A small helical binder for 2-amino-4-hydroxy-6-hydroxymethyldihydropteridine pyrophosphokinase

The binder covered a patch near the C-terminus of this folate-pathway enzyme, formed by short helices, their adjoining loops and neighboring strands. All structures and outcomes described here were computed, and none was checked by experiment.

Target sequence: MAAKVSAFIGIGANLGDARVQVEQALAALARLPQSRLTAQSRLFRTAPVDAGGDDFINAVARIETELPAPALLEQLQALELAAGRERPFRNAPRTLDLDLLLYGDQVIDTPALTVPHPRLAQRAFALIPLLQIDPFISIPGHGAAHQFVPRVADQAITKL

Starting binder sequence: MKPSVSKEKAQEILDEISGGDPDVSVDDFDFSDKDVRDLEELAKVVKRPFNKKDLKAFMLAIQ

Predicted structure:
């Protein structure tokens, strides 16, 4: 009998029809086993952190899940791989990034998984959509997420 | 049944969030009633003042 946990998933794509890819990822997240999509942010356009490449389309989803965090991570990785298999040639564009940002109030630090995601408080493309879902959410071990807005306020991000 | 917040009250909320920063003005933003409620809650819990840029980033999230 598994407890239900609210988990927050960062979603990003910057190749092909990135808006469609993010929307398809949201639909796929809603179909995860033992899981239910409970909220999603708007889509956001962000500049790539490193020079080169197209802008990203980003969003955050909240799911309620009975999956343990390692099993949820495996599901996310499977979705990323399925999206990548549609690009079988060398230098195929990166397709889909799915990051486990938060898993309930847990702090997880294993070789396979770090939660809260180590860059959550440093990246507008994750922090801003997260705050859209819950403006007063806490980051376990770090305090209220809104406290980190000043650290990302200079990063280019627009709401779609 | 849809009250609107006066400019004076909205400015007081912004002053609490910004620590009274004169560069932070109600005239720089378009607030809904929901936005004002979220800003009132922020004012109660913010530990370090937000400048104008910080507020714009926060408003991007809640609007």
């Amino acid at each position: 009998m598994a407890a239900k946990v609210s988990a927050f998933i960062g979603i990003g794509a910057n190749l092909g029809d990135a808006r469609v890819q993010v929307e398809q990822a949201l639909a796929a997240l809603a179909r995860l086993p033992q899981s239910r999509l409970t909220a999603q942010s708007r889509l956001f356009r962000t500049a790539p952190v490193d020079a080169g490449g197209d802008d990203f389309i980003n969003a955050v989803a909240r799911i309620e899940t009975e999956l343990p965090a390692p099993a949820l991570l495996e599901q996310l990785q499977a979705l990323e791989l399925a999206a990548g298999r549609e690009r079988p040639f060398r230098n195929a564009p990166r397709t889909l990034d799915l990051d486990l940002l938060l898993y309930g109030d847990q702090v997880i630090d294993t070789p396979a998984l770090t939660v809260p995601h180590p860059r959550l408080a440093q990246r507008a493309f994750a922090l801003i959509p997260l705050l859209q879902i819950d403006p007063f959410i806490s980051i376990p071990g770090h305090g209220a997420a809104h406290q980190f807005v000043p650290r990302v306020a200079d990063q280019a991000i627009t709401k779609l | 049944m849809k009250p609107s917040v006066s400019k004076e009250k909205a400015q007081e909320i912004l002053d609490e969030i910004s620590g009274g920063d004169p560069d932070v003005s109600v005239d720089d933003f378009d607030f809904s009633d929901k936005d004002v409620r979220d800003l009132e809650e922020l004012a109660k819990v913010v530990k370090r003042p937000f400048n104008k840029k910080d507020l714009k980033a926060f408003m991007l999230a809640i609007q």

The binder's third helix lay across the patch, reaching from K53, which formed a salt bridge with target D154, to Q63 just beyond the helix end. The second helix met target F136 and H146, and binder F50, in the connecting loop, rested on target V149 and P150. Each trial mutated the best design so far and was compared with it.

Trial 1, L60W, gave a large predicted loss. Binder L60, in the third helix, had nestled among target F44, I128, I157 and K159, with a backbone hydrogen bond to K159. The tryptophan variant could not be placed reliably on the target, suggesting that the indole ring was too bulky for this hydrophobic site.

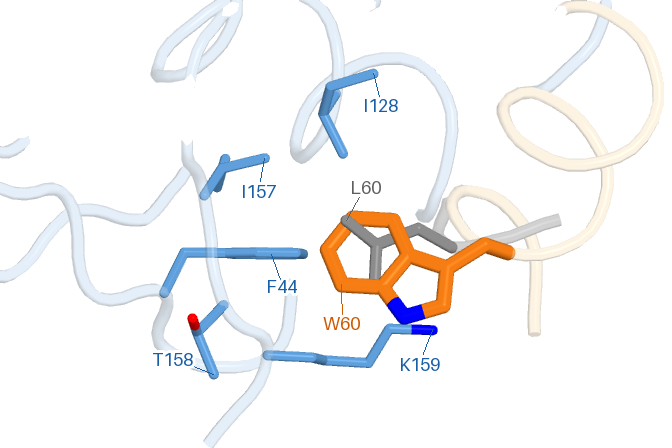
L60W is shown near target F44, I128, I157 and K159, with the old side chain gray, the new one orange and the target residues blue. Each close-up shows one of several predicted models, with close polar atoms joined by dashes; only those that persist from model to model count as bonds in the text.

Trial 2, L42M+F50M+F58Y+Q63W, made a much poorer predicted binder. Binder L42 had touched target F136 and H146, F50 had covered V149 and P150, F58 had lain against P135, H146 and V149, and Q63 had made a backbone hydrogen bond to K159. No dependable pose remained, and the loss could not be assigned to any one mutation.

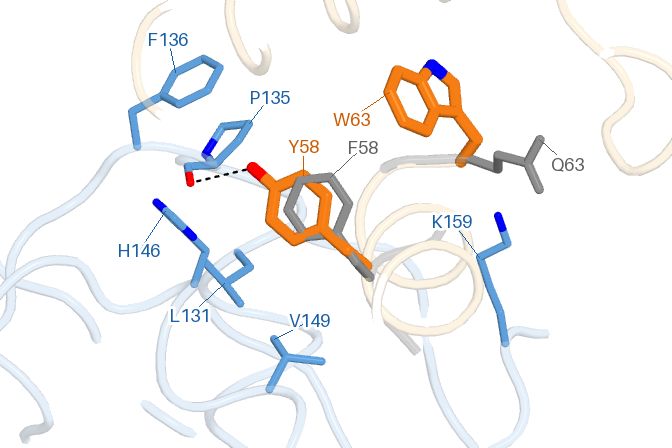
F58Y and Q63W are shown with target P135, F136, H146, V149 and K159.

Trial 3, L42T+F58Y+A61I+I62W, also brought a large predicted loss. The shorter T42 no longer held the target. Binder Y58 hydrogen-bonded to the backbone of target H146 and touched P150 in place of P135. Binder I61 kept alanine's contact with target L131 and reached P135, but gave up I128 and the backbone hydrogen bond to Q132. W62 met target P135, as isoleucine had. Elsewhere, binder F50 left target V149, and the backbone hydrogen bond of L60 moved from K159 to Q132. The helix appeared to have shifted, though the cause was not isolated.

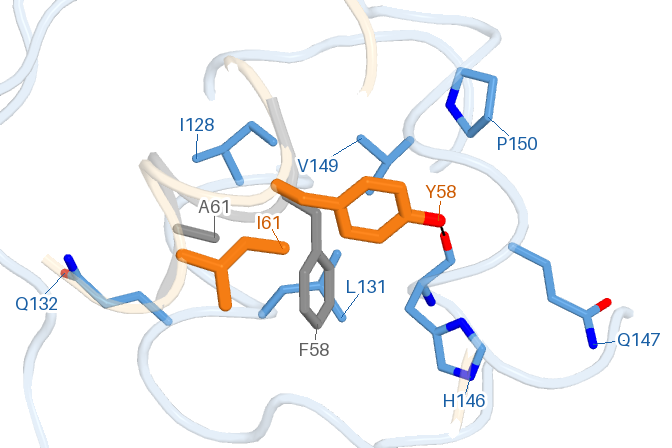
F58Y and A61I are shown with target I128, L131, Q132, H146, V149 and P150.

In trial 4, F58Y alone was a far poorer predicted binder. The contacts of this third-helix phenylalanine with target P135, H146 and V149 gave way to an uncertain pose. Tyrosine adds only a hydroxyl, so the ring's tip probably had little spare room. Even the hydrogen bond that it found in trial 3 had come with altered packing.

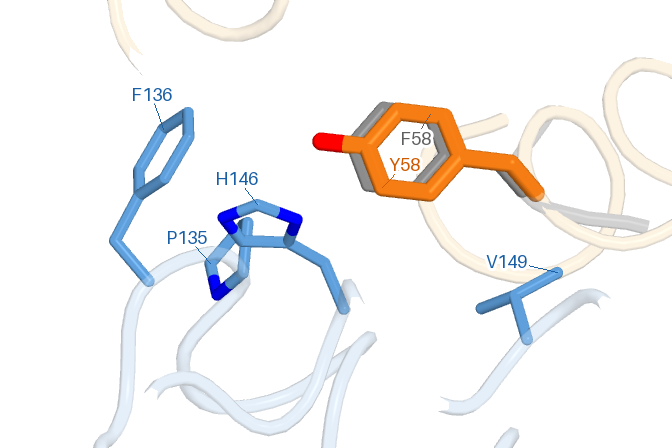
F58Y is shown with target P135, F136, H146 and V149.

Trial 5 tested A61T and produced a large predicted loss. Binder A61, near the end of the third helix, had fitted against target I128 and L131 and made a backbone hydrogen bond to Q132. Threonine yielded no reliable complex. Its branched, polar side chain may have crowded this close approach, and it also favors a helix less than alanine does.

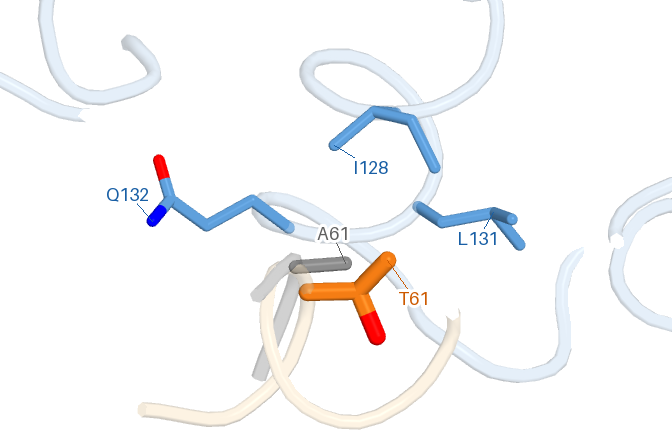
A61T is shown with target I128, L131 and Q132.

Trial 6, D54Y+F58M+L60V+A61R, was a much poorer predicted binder. It altered the contact of binder D54 with target P150, removed the ring at 58, shortened the side chain at 60 and put a long, charged one at 61. With much of the third helix's binding face changed and no trustworthy pose, the individual effects could not be separated.

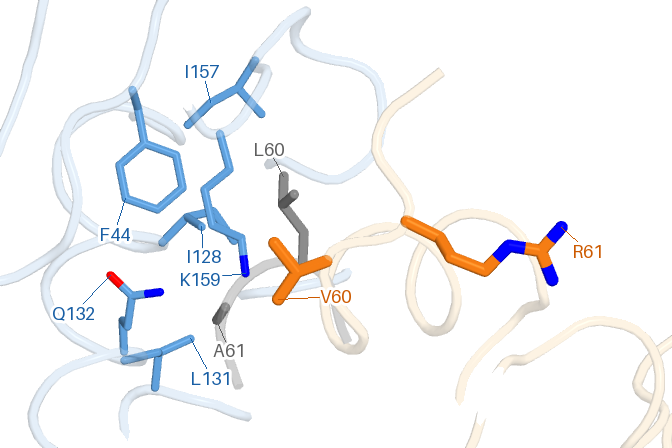
A61R and L60V, with the variant laid onto the earlier design's pose, are shown with target F44, I128, L131, Q132, I157 and K159.

Trial 7, Q63E, led to a predicted loss. The binder's last residue exchanged its backbone hydrogen bond to target K159 for packing against that lysine and salt bridges with target R42 and K159. Meanwhile binder A61 lost its hydrogen bond to target Q132. Exposed charge pairs often contribute little because water competes for them, and these may not have made up for the lost bonds.

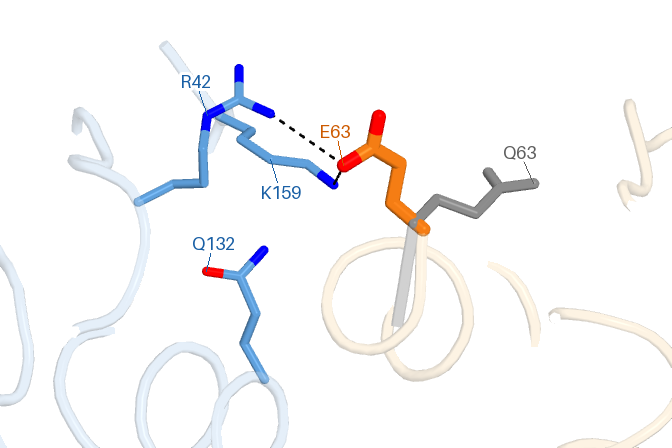
Q63E is shown with target R42, Q132 and K159.

With D54Y alone, trial 8 showed a large predicted loss. Binder D54, early in the third helix, had rested on target P150, whereas the tyrosine variant had no well-defined placement. Aromatic rings often stack well on proline, but this one may have been too large for the gap.

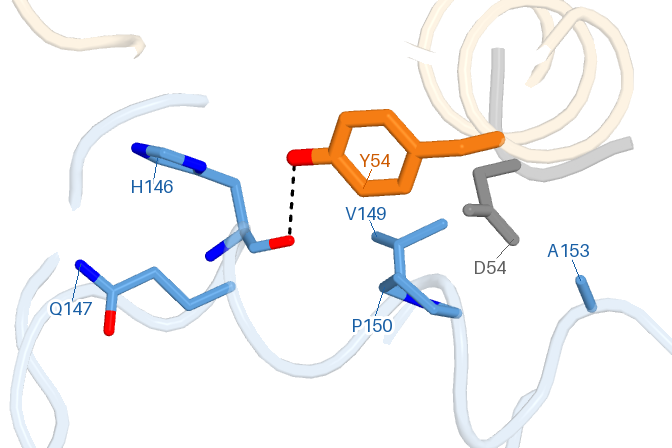
D54Y is shown with target H146, Q147, V149, P150 and A153.

Trial 9, L60E, gave a far poorer predicted binder. Leucine's packing against target F44, I128 and I157 was replaced by an unresolved pose. Although target K159 was nearby, burying a carboxylate among hydrophobic groups was probably costly. Together with L60W, this suggested that the site selected for both size and nonpolar character.

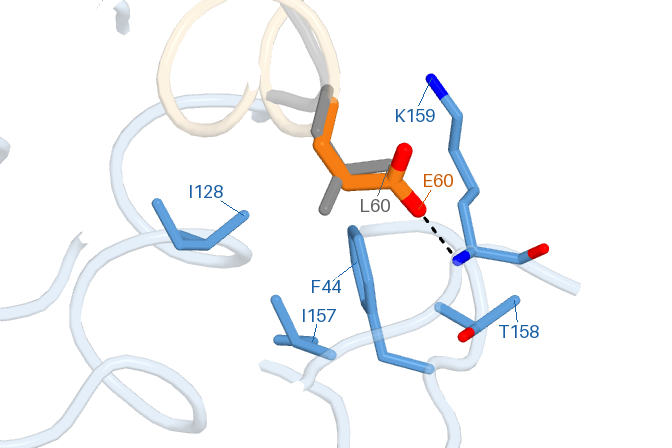
L60E is shown with target F44, I128, I157, T158 and K159.

A large predicted loss followed A61S in trial 10. Serine is barely larger than the alanine that had met target I128 and L131, yet no convincing pose emerged. Bulk alone was therefore an unlikely explanation at this position. Serine and threonine both bring a hydroxyl to a nonpolar surface and both are weaker helix formers, and either property could have mattered.

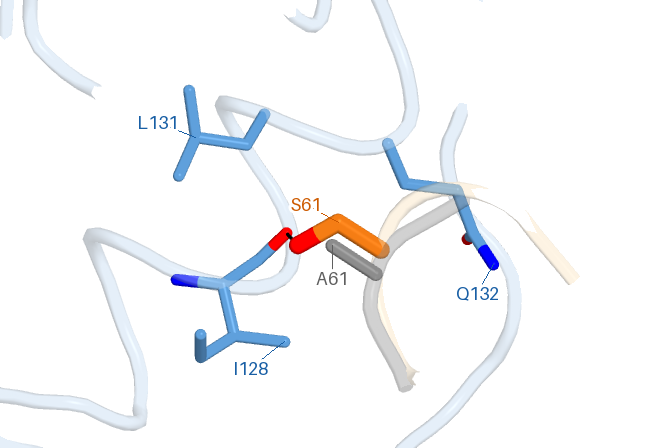
A61S is shown with target I128, L131 and Q132.

Trial 11, Q63H, produced a predicted gain. The terminal glutamine had made a backbone hydrogen bond to target K159, while histidine only grazed that residue, so the contacts did not explain the improvement. This variant became the best design so far, and H63 was carried forward.

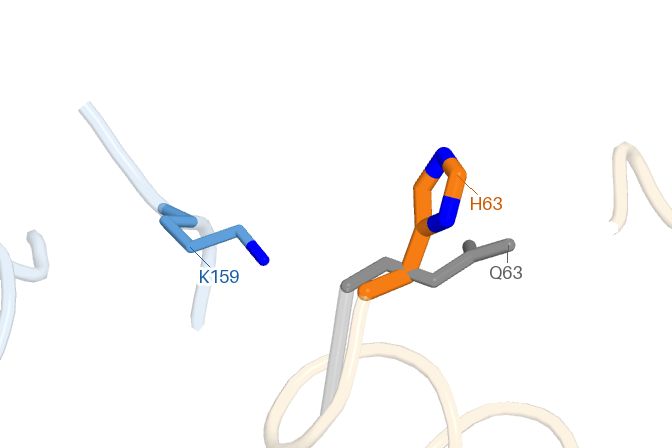
Q63H is shown with target K159.

Trial 12 added A57L and yielded a better predicted binder. Alanine, in the middle of the third helix, had reached only target A153. Leucine kept that contact and extended to I128, V149 and V152, while binder F58 lost target V149 and binder L60 lost target I128. The longer nonpolar side chain apparently filled a hydrophobic hollow and took over surface from its neighbors. L57 joined H63 in the best design so far.

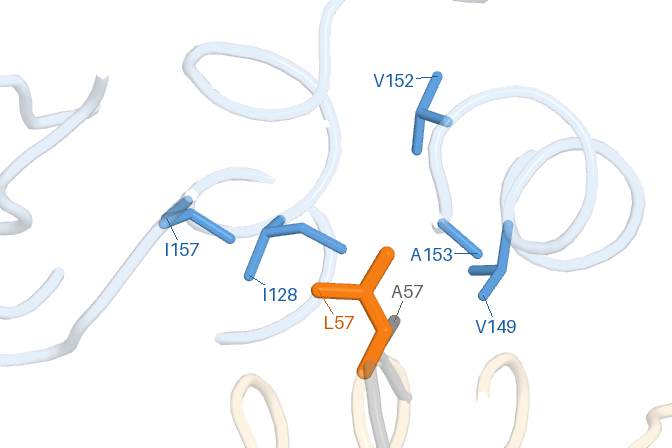
A57L is shown with target I128, V149, V152, A153 and I157.

In trial 13, D38Y resulted in a predicted loss. Binder D38, in the second helix, had only brushed target P135 and F136, and tyrosine settled against both. The pairing looked chemically suitable, so the added contact did not account for the outcome.

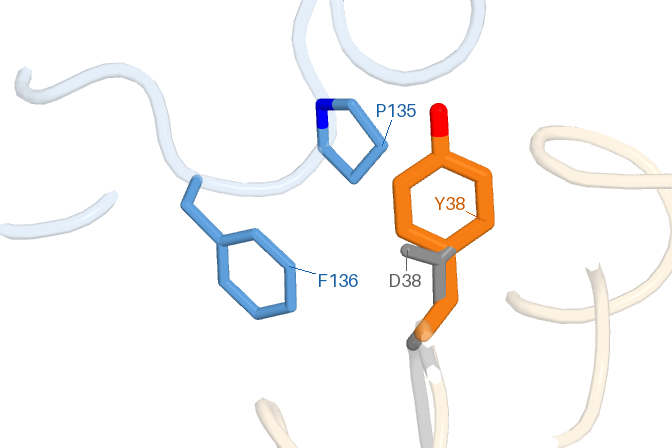
D38Y is shown with target P135 and F136.

Trial 14, E41D, was a poorer predicted binder. Both side chains at this second-helix position lay against target F136. The charge was unchanged, but aspartate offers less aliphatic surface to a ring and is less favorable in a helix, which may explain the difference.

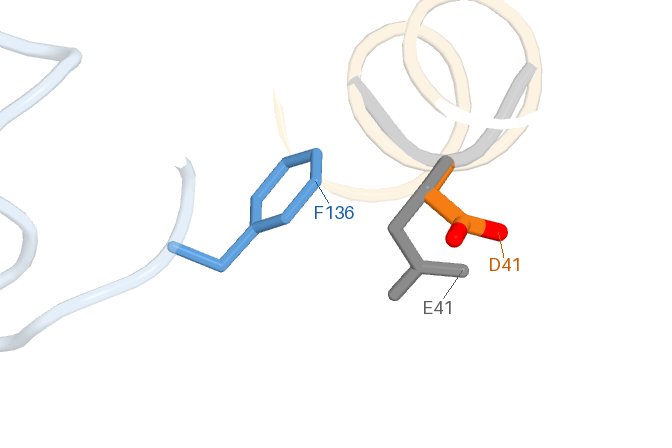
E41D is shown with target F136.

For L42Y, trial 15 returned a large predicted loss. Binder L42, also in the second helix, had sat against target F136 and H146, and the tyrosine variant could not be positioned with confidence. A long, rigid ring probably fitted poorly where the more compact leucine had lain.

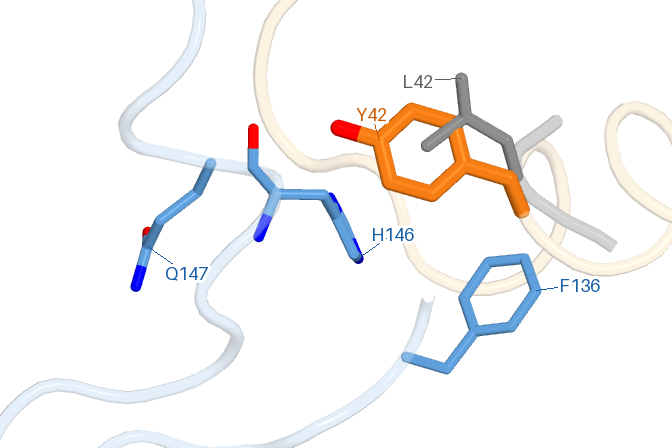
L42Y, with the variant laid onto the earlier design's pose, is shown with target F136, H146 and Q147.

Trial 16, K9R+D35S+D38Y+E41R, gave a predicted gain. Binder positions 9, in the first helix, and 35, in the second, made no lasting target contact before or after. Y38 again covered target P135 and F136, and R41 lay on F136 as glutamate had. Binder A61 now packed against target Q132, but lost its hydrogen bond to that residue and its contact with I128. Arginine's long chain and flat, charged tip can suit an aromatic ring, and the set also removed negative charge from the second helix. Since D38Y alone had been a predicted loss, its surroundings seemed to matter, but no single mutation could be credited. All were kept.

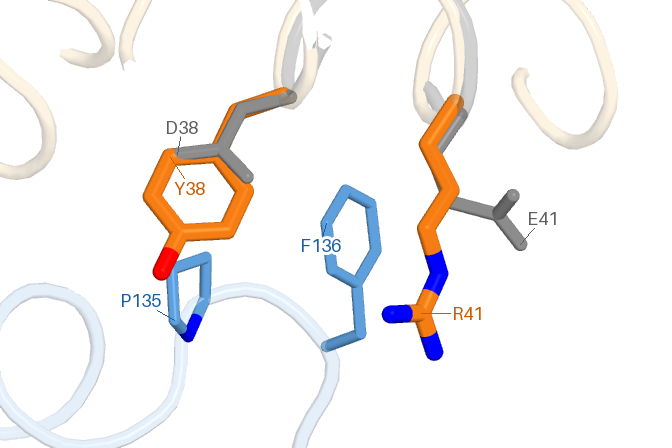
D38Y and E41R are shown with target P135 and F136.

The best design overall carried K9R+D35S+D38Y+E41R+A57L+Q63H and was a far better predicted binder than the start, with a confidently modelled interface. In that model, binder F58 again touched target V149, and H63 made a backbone hydrogen bond to target K159.

Final binder sequence: MKPSVSKERAQEILDEISGGDPDVSVDDFDFSDKSVRYLERLAKVVKRPFNKKDLKLFMLAIH

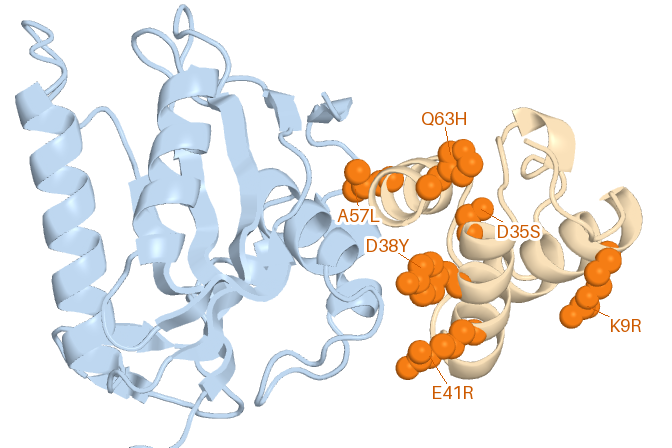
The whole final complex is shown with the target pale blue, the binder pale orange and the side chains that differ from the start as orange spheres.

For this target, the predictions favor a helix with closely fitted nonpolar side chains: leucine at binder 57 against target I128, V149, V152 and A153, phenylalanine at 58 against H146 and V149, leucine at 60 against F44 and I157, and alanine at 61 against L131. Around this core, they favor leucine at binder 42, aspartate over tyrosine at 54 and histidine over glutamine or glutamate at 63. Tyrosine at 38 and arginine at 41, facing target F136, are supported only as part of their combined set. Binder F50 and the salt bridge from K53 to target D154 persisted but were not tested individually. The predictions argue against larger rings at binder 42, 54 and 60, hydroxyls at 58 and 61, added negative charge at 60 and 63, and shortening the side chain at 41 to aspartate.